# Editing a minibinder against a DUF1638 protein

The target is a DUF1638 domain-containing protein from Spirochaetota.

Target sequence: MSIKIISCSIFKNEIRKLIETGELSYQVDFIDSMLHIYPEKLQIVLENYVNRNKHDTIVITYGDCYPYMLDLENQHNIARTPGINCCEIILGHTLYSQLRKEGAFFMMPEWTTRWKEVFKSHLGLTQENAGYLMKEFHTKLIYLDTGLVDIPYKNLENMSDYVGLPYEILSVSLSNLKDSLQSSIEKVRKI

Starting binder: MKNFKEVLRKYVEELAEEYKDDEDIVEKVMIRVQFFLKFLGFDEKLSEEEIEELVEIAVKRVQ

A model of the two together, with the target as the first chain:
Amino acid sequence: MSIKIISCSIFKNEIRKLIETGELSYQVDFIDSMLHIYPEKLQIVLENYVNRNKHDTIVITYGDCYPYMLDLENQHNIARTPGINCCEIILGHTLYSQLRKEGAFFMMPEWTTRWKEVFKSHLGLTQENAGYLMKEFHTKLIYLDTGLVDIPYKNLENMSDYVGLPYEILSVSLSNLKDSLQSSIEKVRKI
Amino acid sequence: MKNFKEVLRKYVEELAEEYKDDEDIVEKVMIRVQFFLKFLGFDEKLSEEEIEELVEIAVKRVQ
């Protein structure tokens, strides 16, 4: 029995850092972060991965990203990292909930460099309607700086202008991501 | 709120057109709409029943 991790590529740099520091020593496969904008495609990829590795133990580093995730994670050889989305996984529940109540829209480093692809191409948010939609439920953008890439100030300024919300930078350690992975690994070892 | 519902209605109509030839059109459009709402942080603003009504109306218009 071996433990394999399949993760959204939104965590690629952060997980690789955990491997480099010796804090994580398992095989990790990555799926393009843009795939979870298409939940039916993500479902196929994840289910195929699980089926190909049915004799292994699998840790899934994803939030609740498609409607059948609960069915997938309830299999006896599978655990999923706790957290409703990637931002809760990396921030932890308490800080995530506090900042959500303040009206934060969170931005992971990987998606910030791809924000046009996400907002314009996949979600259909035009310049004319993006501000109305984002301001309805948010007061600010928060970039989650894990310290692994330079802060993309131009992308942040362009996103801020596009949606009409100020942005903040929040330093985030990898401890919650690490603890979520370790908790999931411990869960499947008890099986 | 009126701009949100108008943008959502149009988006659901576009999704229904995208899937108009699919047997599972209602399910596929529902999945996409629920992701859209979750991603933008709007998922607490509409009940599942309200979402289902929007989807069913849009699906009927392409059938």
């Amino acid at each position: 029995m071996s433990i394999k991790i399949i993760s959204c590529s939104i965590f690629k740099n952060e997980i690789r850092k955990l491997i480099e520091t010796g804090e994580l020593s398992y095989q990790v496969d990555f799926i393009d972060s843009m795939l979870h904008i298409y939940p039916e495609k993500l479902q196929i990829v994840l289910e195929n991965y699980v089926n190909r590795n049915k004799h292994d133990t699998i840790v899934i580093t994803y939030g609740d990203c498609y409607p059948y995730m609960l069915d997938l994670e309830n299999q006896h050889n599978i655990a999923r990292t706790p957290g409703i989305n990637c931002c809760e996984i990396i921030l932890g529940h308490t800080l995530y909930s506090q900042l959500r109540k303040e009206g934060a829209f969170f931005m992971m480093p990987e998606w910030t460099t791809r924000w046009k692809e996400v907002f314009k191409s996949h979600l259909g948010l035009t310049q004319e309607n993006a501000g109305y939609l984002m301001k309805e439920f948010h007061t600010k953008l928060i970039y989650l700086d894990t310290g692994l890439v330079d802060i993309p100030y131009k992308n942040l300024e362009n996103m801020s202008d596009y949606v009409g919300l100020p942005y903040e930078i929040l330093s985030v350690s990898l401890s919650n991501l690490k603890d979520s992975l370790q908790s999931s690994i411990e869960k499947v070892r008890k099986i | 709120m009126k701009n949100f519902k108008e943008v959502l209605r149009k988006y659901v109509e576009e999704l229904a057109e995208e899937y108009k030839d699919d047997e599972d059109i209602v399910e596929k459009v529902m999945i996409r709409v629920q992701f859209f709402l979750k991603f933008l942080g709007f998922d607490e603003k509409l009940s599942e029943e309200e979402i289902e009504e929007l989807v069913e109306i849009a699906v009927k218009r392409v059938q």

All structures and outcomes here come from computation, not from experiment.

## The first helix and the loop

Q: What do Phe4Asp and Lys45Arg do to the starting binder?

A: The pair is predicted to be neutral. Asp4 keeps the phenylalanine's contact with target Phe137 but loses target Leu133, while Arg45 only grazes Phe137. The binder shifts, trading a hydrogen bond to target Glu40 for one to the target's Leu123 backbone. The starting design remains the running best.

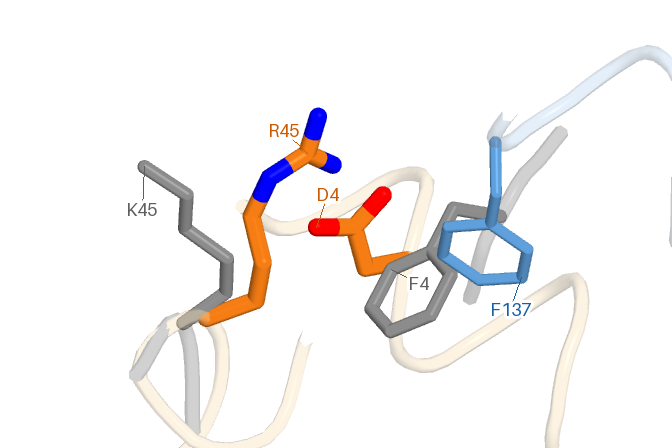
Phe4Asp and Lys45Arg near target Phe137, with the old binder overlaid on the new pose, old side chains gray, new ones orange and target residues blue. These views use one predicted model apiece and draw its polar contacts as dashes; the discussion ignores those that don't recur across predictions.

Q: And Val7Ile with Phe42Leu?

A: These edits are predicted to be beneficial, and both are carried forward. Ile7 lies against target Asn129 and Leu133, as valine does, with an extra carbon. In the loop, Leu42 keeps target Phe137 but releases Leu133. Binder Leu40 gains target Phe119 and Leu123, so the hydrophobic surfaces may fit together more closely.

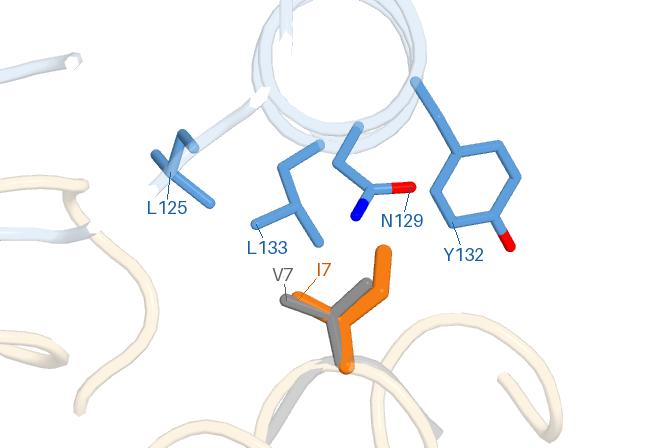
Val7Ile beside target Leu125, Asn129, Tyr132 and Leu133.

## The second helix and its neighbours

Q: How do Glu27Asn and Phe36Leu fare?

A: They are predicted to be deleterious and are dropped. The shorter Asn27 loses glutamate's hydrogen bond to target Tyr68. Leu36 keeps target Leu123 but, unlike the ring, misses Leu125. A new salt bridge from binder Lys38 to target Asp64 apparently does not compensate.

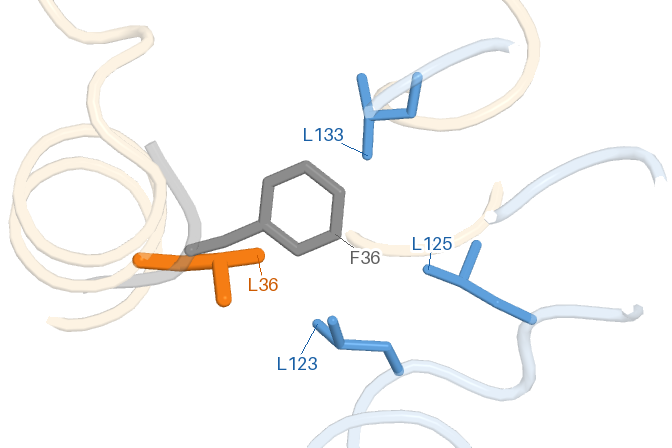
Phe36Leu with target Leu123, Leu125 and Leu133.

Q: What follows from Ile7Leu, Arg32Phe and Gln34Ser?

A: The prediction is strongly deleterious, with no reliable placement of the binder. In the running best, which stands, Ile7 meets target Asn129 and Leu133, Arg32 rests on target His122, and Gln34 brushes target Pro67. Branching, charge and length change together, so no single edit can be blamed.

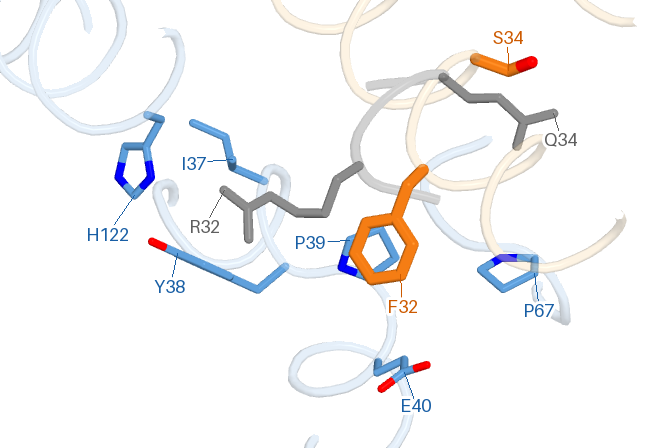
Arg32Phe and Gln34Ser near target Ile37, Tyr38, Pro67 and His122.

Q: What about Glu27Gly with Ile31Phe?

A: This pair is predicted to be deleterious and is not kept. Phe31 adds target Tyr66 to isoleucine's contacts with Pro39 and Pro67, but Gly27 has no side chain to reach target Tyr68. Both trials that edit position 27 lose this hydrogen bond, which suggests, without isolating it, that it matters.

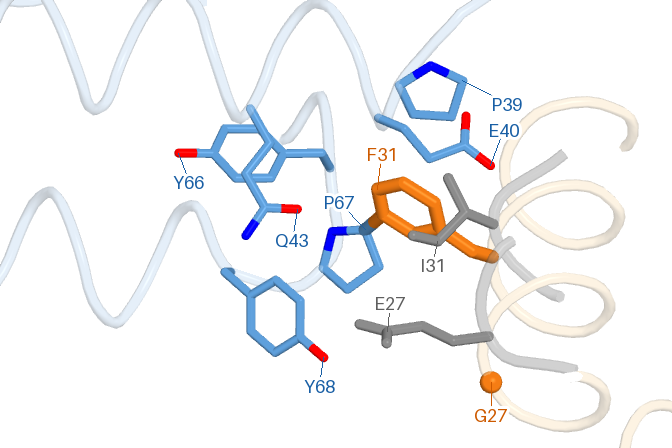
Ile31Phe and Glu27Gly near target Pro39, Tyr66, Pro67 and Tyr68.

Q: How does the binder respond to Ile7Thr, Phe35Tyr and Leu40Pro?

A: A deleterious effect is predicted, so the running best stays. The pose moves, Thr7 slides from target Asn129 toward Phe137, and Tyr35 loses target Pro39. Leucine at binder position 40 touches target Phe119, Leu123 and Leu125, and its backbone hydrogen-bonds to target His138. Proline trades all this for target Phe105 and may also distort the helix.

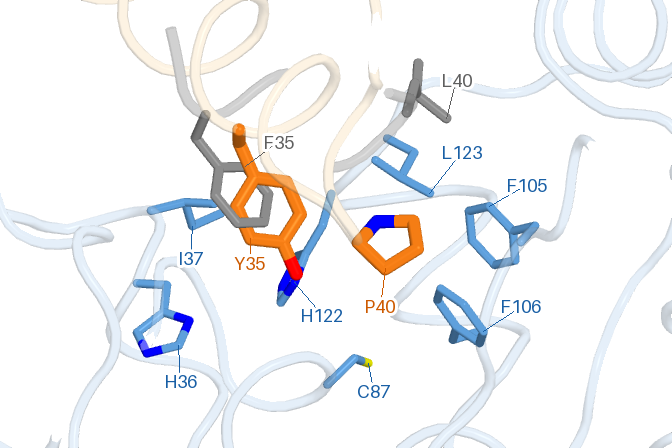
Phe35Tyr and Leu40Pro with target His36, Ile37, Phe105, His122 and Leu123.

Q: What happens with Tyr11Lys, Phe35Leu and Leu40Arg?

A: Together they are predicted to be strongly deleterious, yielding no trustworthy pose, and are discarded. All three original side chains touch target Leu123, and Tyr11 also hydrogen-bonds to the target's His122 backbone. Shrinking Phe35 and putting a charge in Leu40's hydrophobic surroundings are both plausible causes.

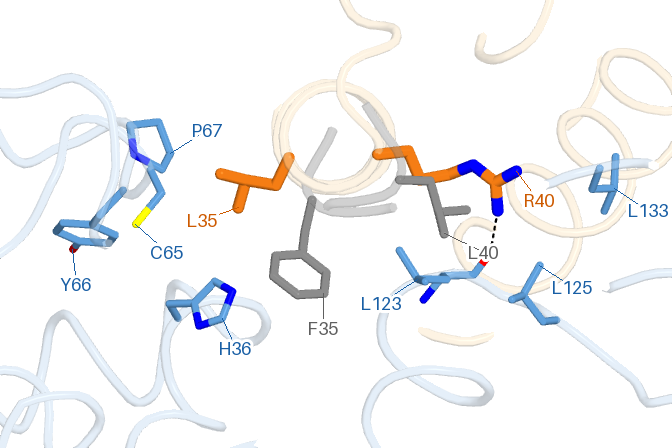
Leu40Arg and Phe35Leu with target His36, Pro67, Leu123 and Leu125.

## Around the rim of the interface

Q: Where do Phe4Met and Lys45Gln lead?

A: They lead to a change predicted to be deleterious, and neither is retained. Met4 touches target Phe137 instead of Leu133, Gln45 lets go of Phe137, and the shift pulls binder Ile7 off target Asn129 and Leu133. Since Phe4Asp also loses Leu133 in a neutral trial, that contact alone is an unlikely explanation.

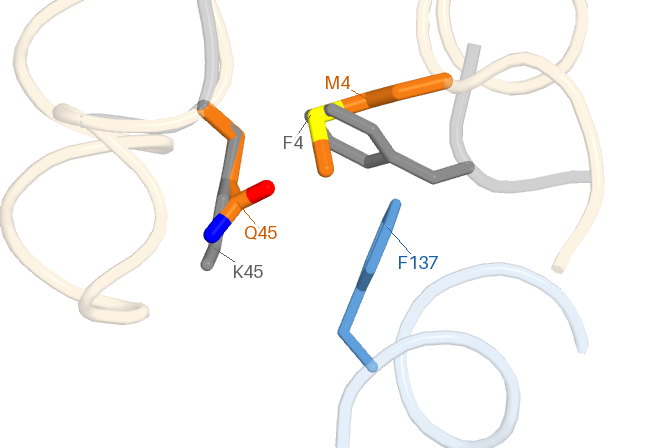
Phe4Met and Lys45Gln near target Phe137, with the old binder overlaid on the new pose.

Q: What is the effect of Tyr11Arg and Lys38Arg?

A: The effect is predicted to be beneficial, giving a new running best. Arg11 preserves tyrosine's contact with target Leu123 and hydrogen-bonds to the backbone of both His122 and Leu123, where tyrosine bonds only to His122. Its guanidinium group suits neighbouring carbonyls. Arg38 loses lysine's faint contact with target Asp64, so position 11 is the likelier contributor.

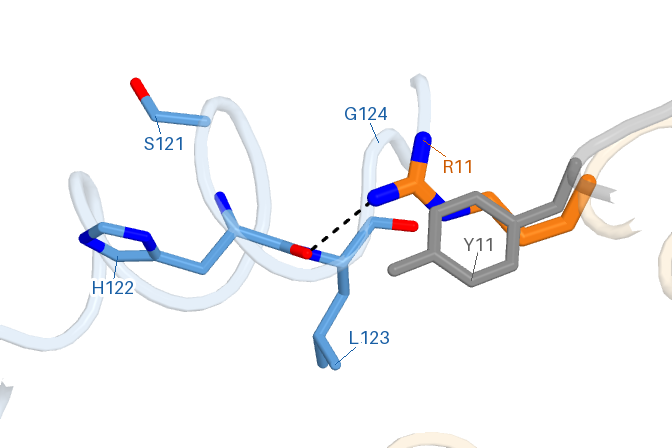
Tyr11Arg beside target Ser121, His122, Leu123 and Gly124.

Q: What does Ile31Asn do alone?

A: It is predicted to be beneficial and is carried forward. Asn31 stays against target Pro39 but gives up Pro67, while binder Arg11 gains target Gly124. This edit alone earns the credit, though those contacts hardly explain why. A small polar group may suit a spot near the target's acidic Glu40.

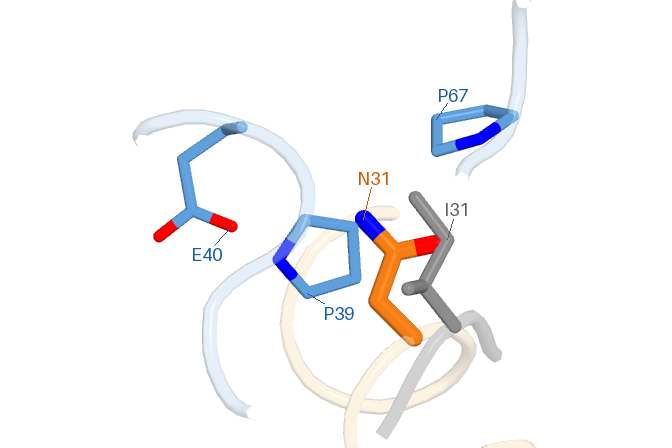
Ile31Asn with target Pro39, Glu40 and Pro67.

Q: How do Glu14Gln and Lys45Tyr compare with the running best?

A: They are predicted to be neutral and are left behind. Gln14, like glutamate, only skims target Gly124, and Tyr45 takes over lysine's place against target Phe137. A salt bridge appears between binder Glu44 and target Arg100, but binder Arg11 loses Gly124.

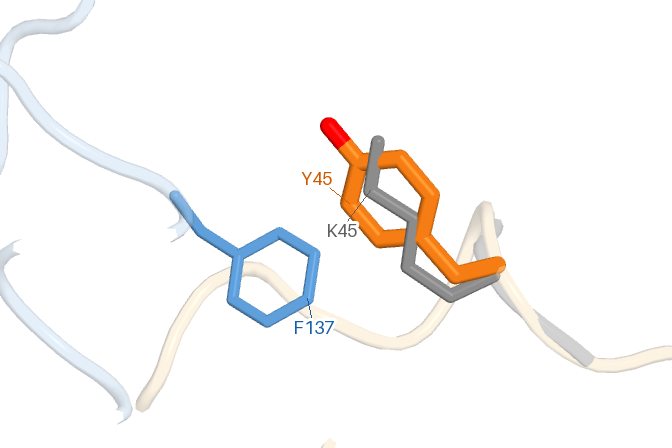
Lys45Tyr beside target Phe137.

Q: What comes of Met1Ser, Val33Gly and Asp43Lys?

A: The combination is predicted to be beneficial, and all three edits join the running best. None of the new residues holds a lasting target contact, and of the old ones only Met1 grazes target Tyr132 and Glu136. The effect may be indirect: binder Arg32 gains target Ile37 and binder Arg38 gains target Cys65, although binder Phe35 loses target His36.

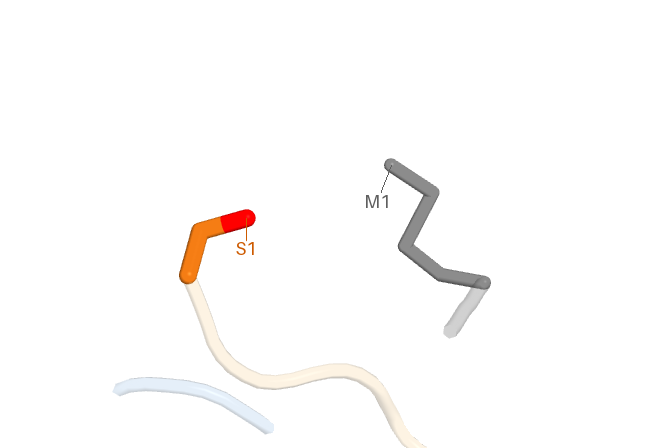
Met1Ser, with the old binder overlaid on the new pose and no target residue near enough to draw.

## The end of the second helix and beyond

Q: What results from Phe39Leu with Leu42Pro?

A: The result is predicted to be strongly deleterious, without a dependable pose, and the edits are dropped. Binder Phe39 normally nestles among target Phe105, Trp111, Val118, Phe119 and Leu123, a pocket that leucine may underfill. Proline could also reshape the loop where Leu42 meets target Phe137.

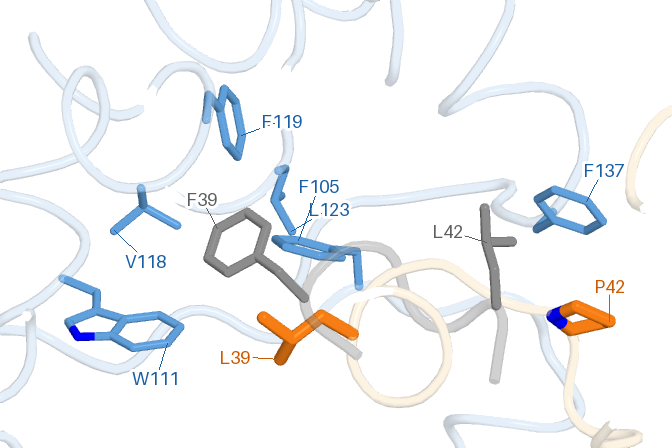
Phe39Leu and Leu42Pro with target Phe105, Trp111, Phe119 and Phe137.

Q: And Arg11Asp, Phe39Val and Gly41Leu?

A: This set is predicted to be strongly deleterious, with no convincing complex, so the running best holds. Aspartate cannot donate Arg11's hydrogen bonds to the target backbone, and valine offers the aromatic pocket little bulk. Leucine may strain the loop where Gly41's backbone bonds to target Arg100. Any of these could be responsible.

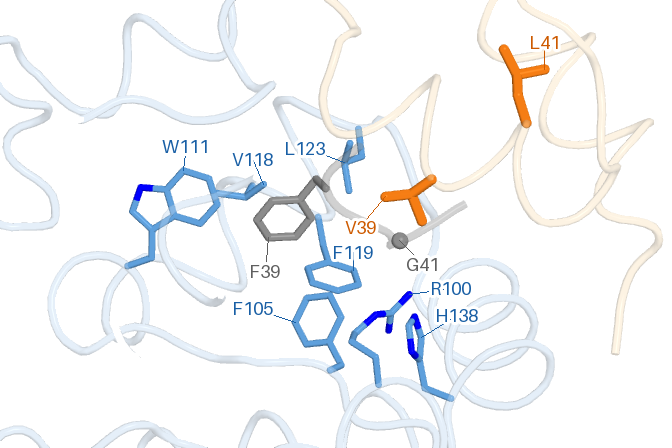
Arg11Asp's companion edits, Phe39Val and Gly41Leu, overlaid on the earlier design's pose near target Arg100, Phe105, Trp111 and His138.

Q: What do Leu46Val and Ile51Leu change?

A: They are predicted to be neutral and are not adopted. Neither the loop position nor the one in the third helix steadily touches the target, before or after, and both stay hydrophobic. Binder Phe35 regains target His36 with no evident benefit.

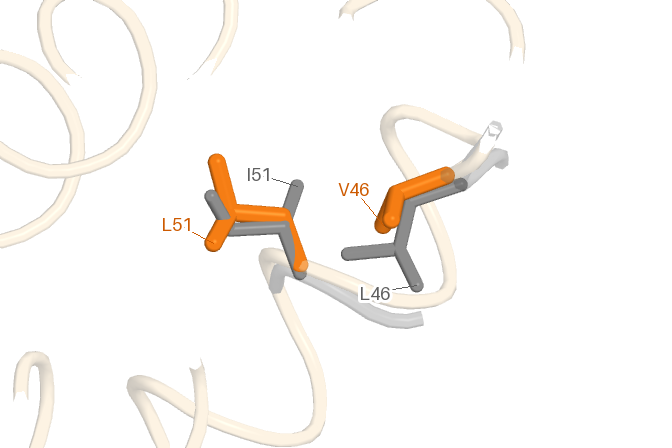
Leu46Val and Ile51Leu, with no target residue near enough to draw.

Q: How about Phe4Leu, Lys45Tyr and Arg61Glu?

A: The predicted effect is neutral, leaving the running best unchanged. Leu4 covers target Leu133 and Phe137 as phenylalanine does, Tyr45 keeps Phe137, and position 61 stays off the interface. Binder Ser1 gains a hydrogen bond to target Glu136, while binder Ile7 loses target Tyr132.

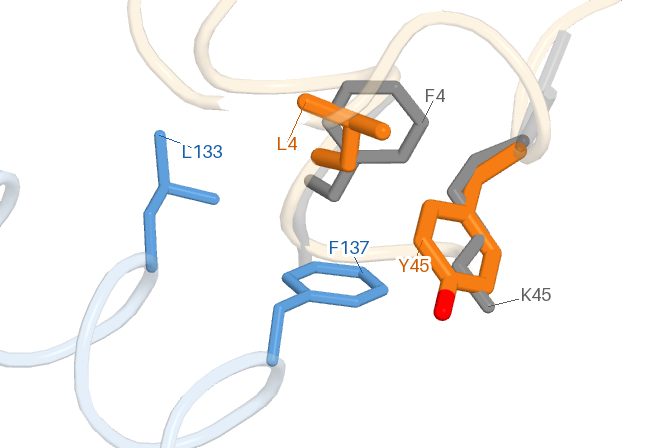
Phe4Leu and Lys45Tyr beside target Leu133 and Phe137.

## What this target wants

The overall best design carries Met1Ser, Val7Ile, Tyr11Arg, Ile31Asn, Val33Gly, Lys38Arg, Phe42Leu and Asp43Lys. It is predicted to be far better than the start, with a confidently modelled interface.

Final binder: SKNFKEILRKRVEELAEEYKDDEDIVEKVMNRGQFFLRFLGLKEKLSEEEIEELVEIAVKRVQ

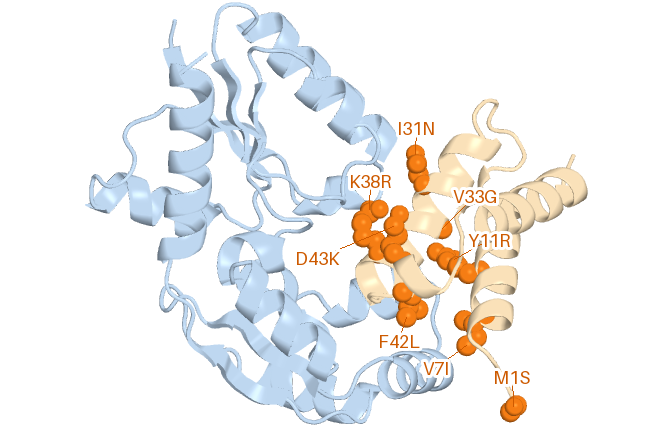
The whole final complex, with the target pale blue, the binder pale orange and side chains that differ from the start as orange spheres.

The predictions favor large hydrophobic side chains on the binder's second helix: Phe39 in the pocket lined by target Phe105, Trp111 and Phe119, with Phe35, Phe36 and Leu40 gathered around target Leu123. Nearby, they favor binder Ile7 against target Leu133 and binder Leu42 against target Phe137.

At the edges, they favor well-placed polar groups. Binder Arg11 donates hydrogen bonds to the target's His122 and Leu123 backbone, binder Glu27 reaches target Tyr68, and in the final model binder Asn31 bonds to target Glu40. Binder positions 4 and 45 accept several side chains, though not every pairing.

The predictions argue against shrinking the central phenylalanines, shortening Glu27, placing charge at binder position 40, or putting proline at 40 or 42. Each warning comes from combined edits, so the individual causes remain inferences.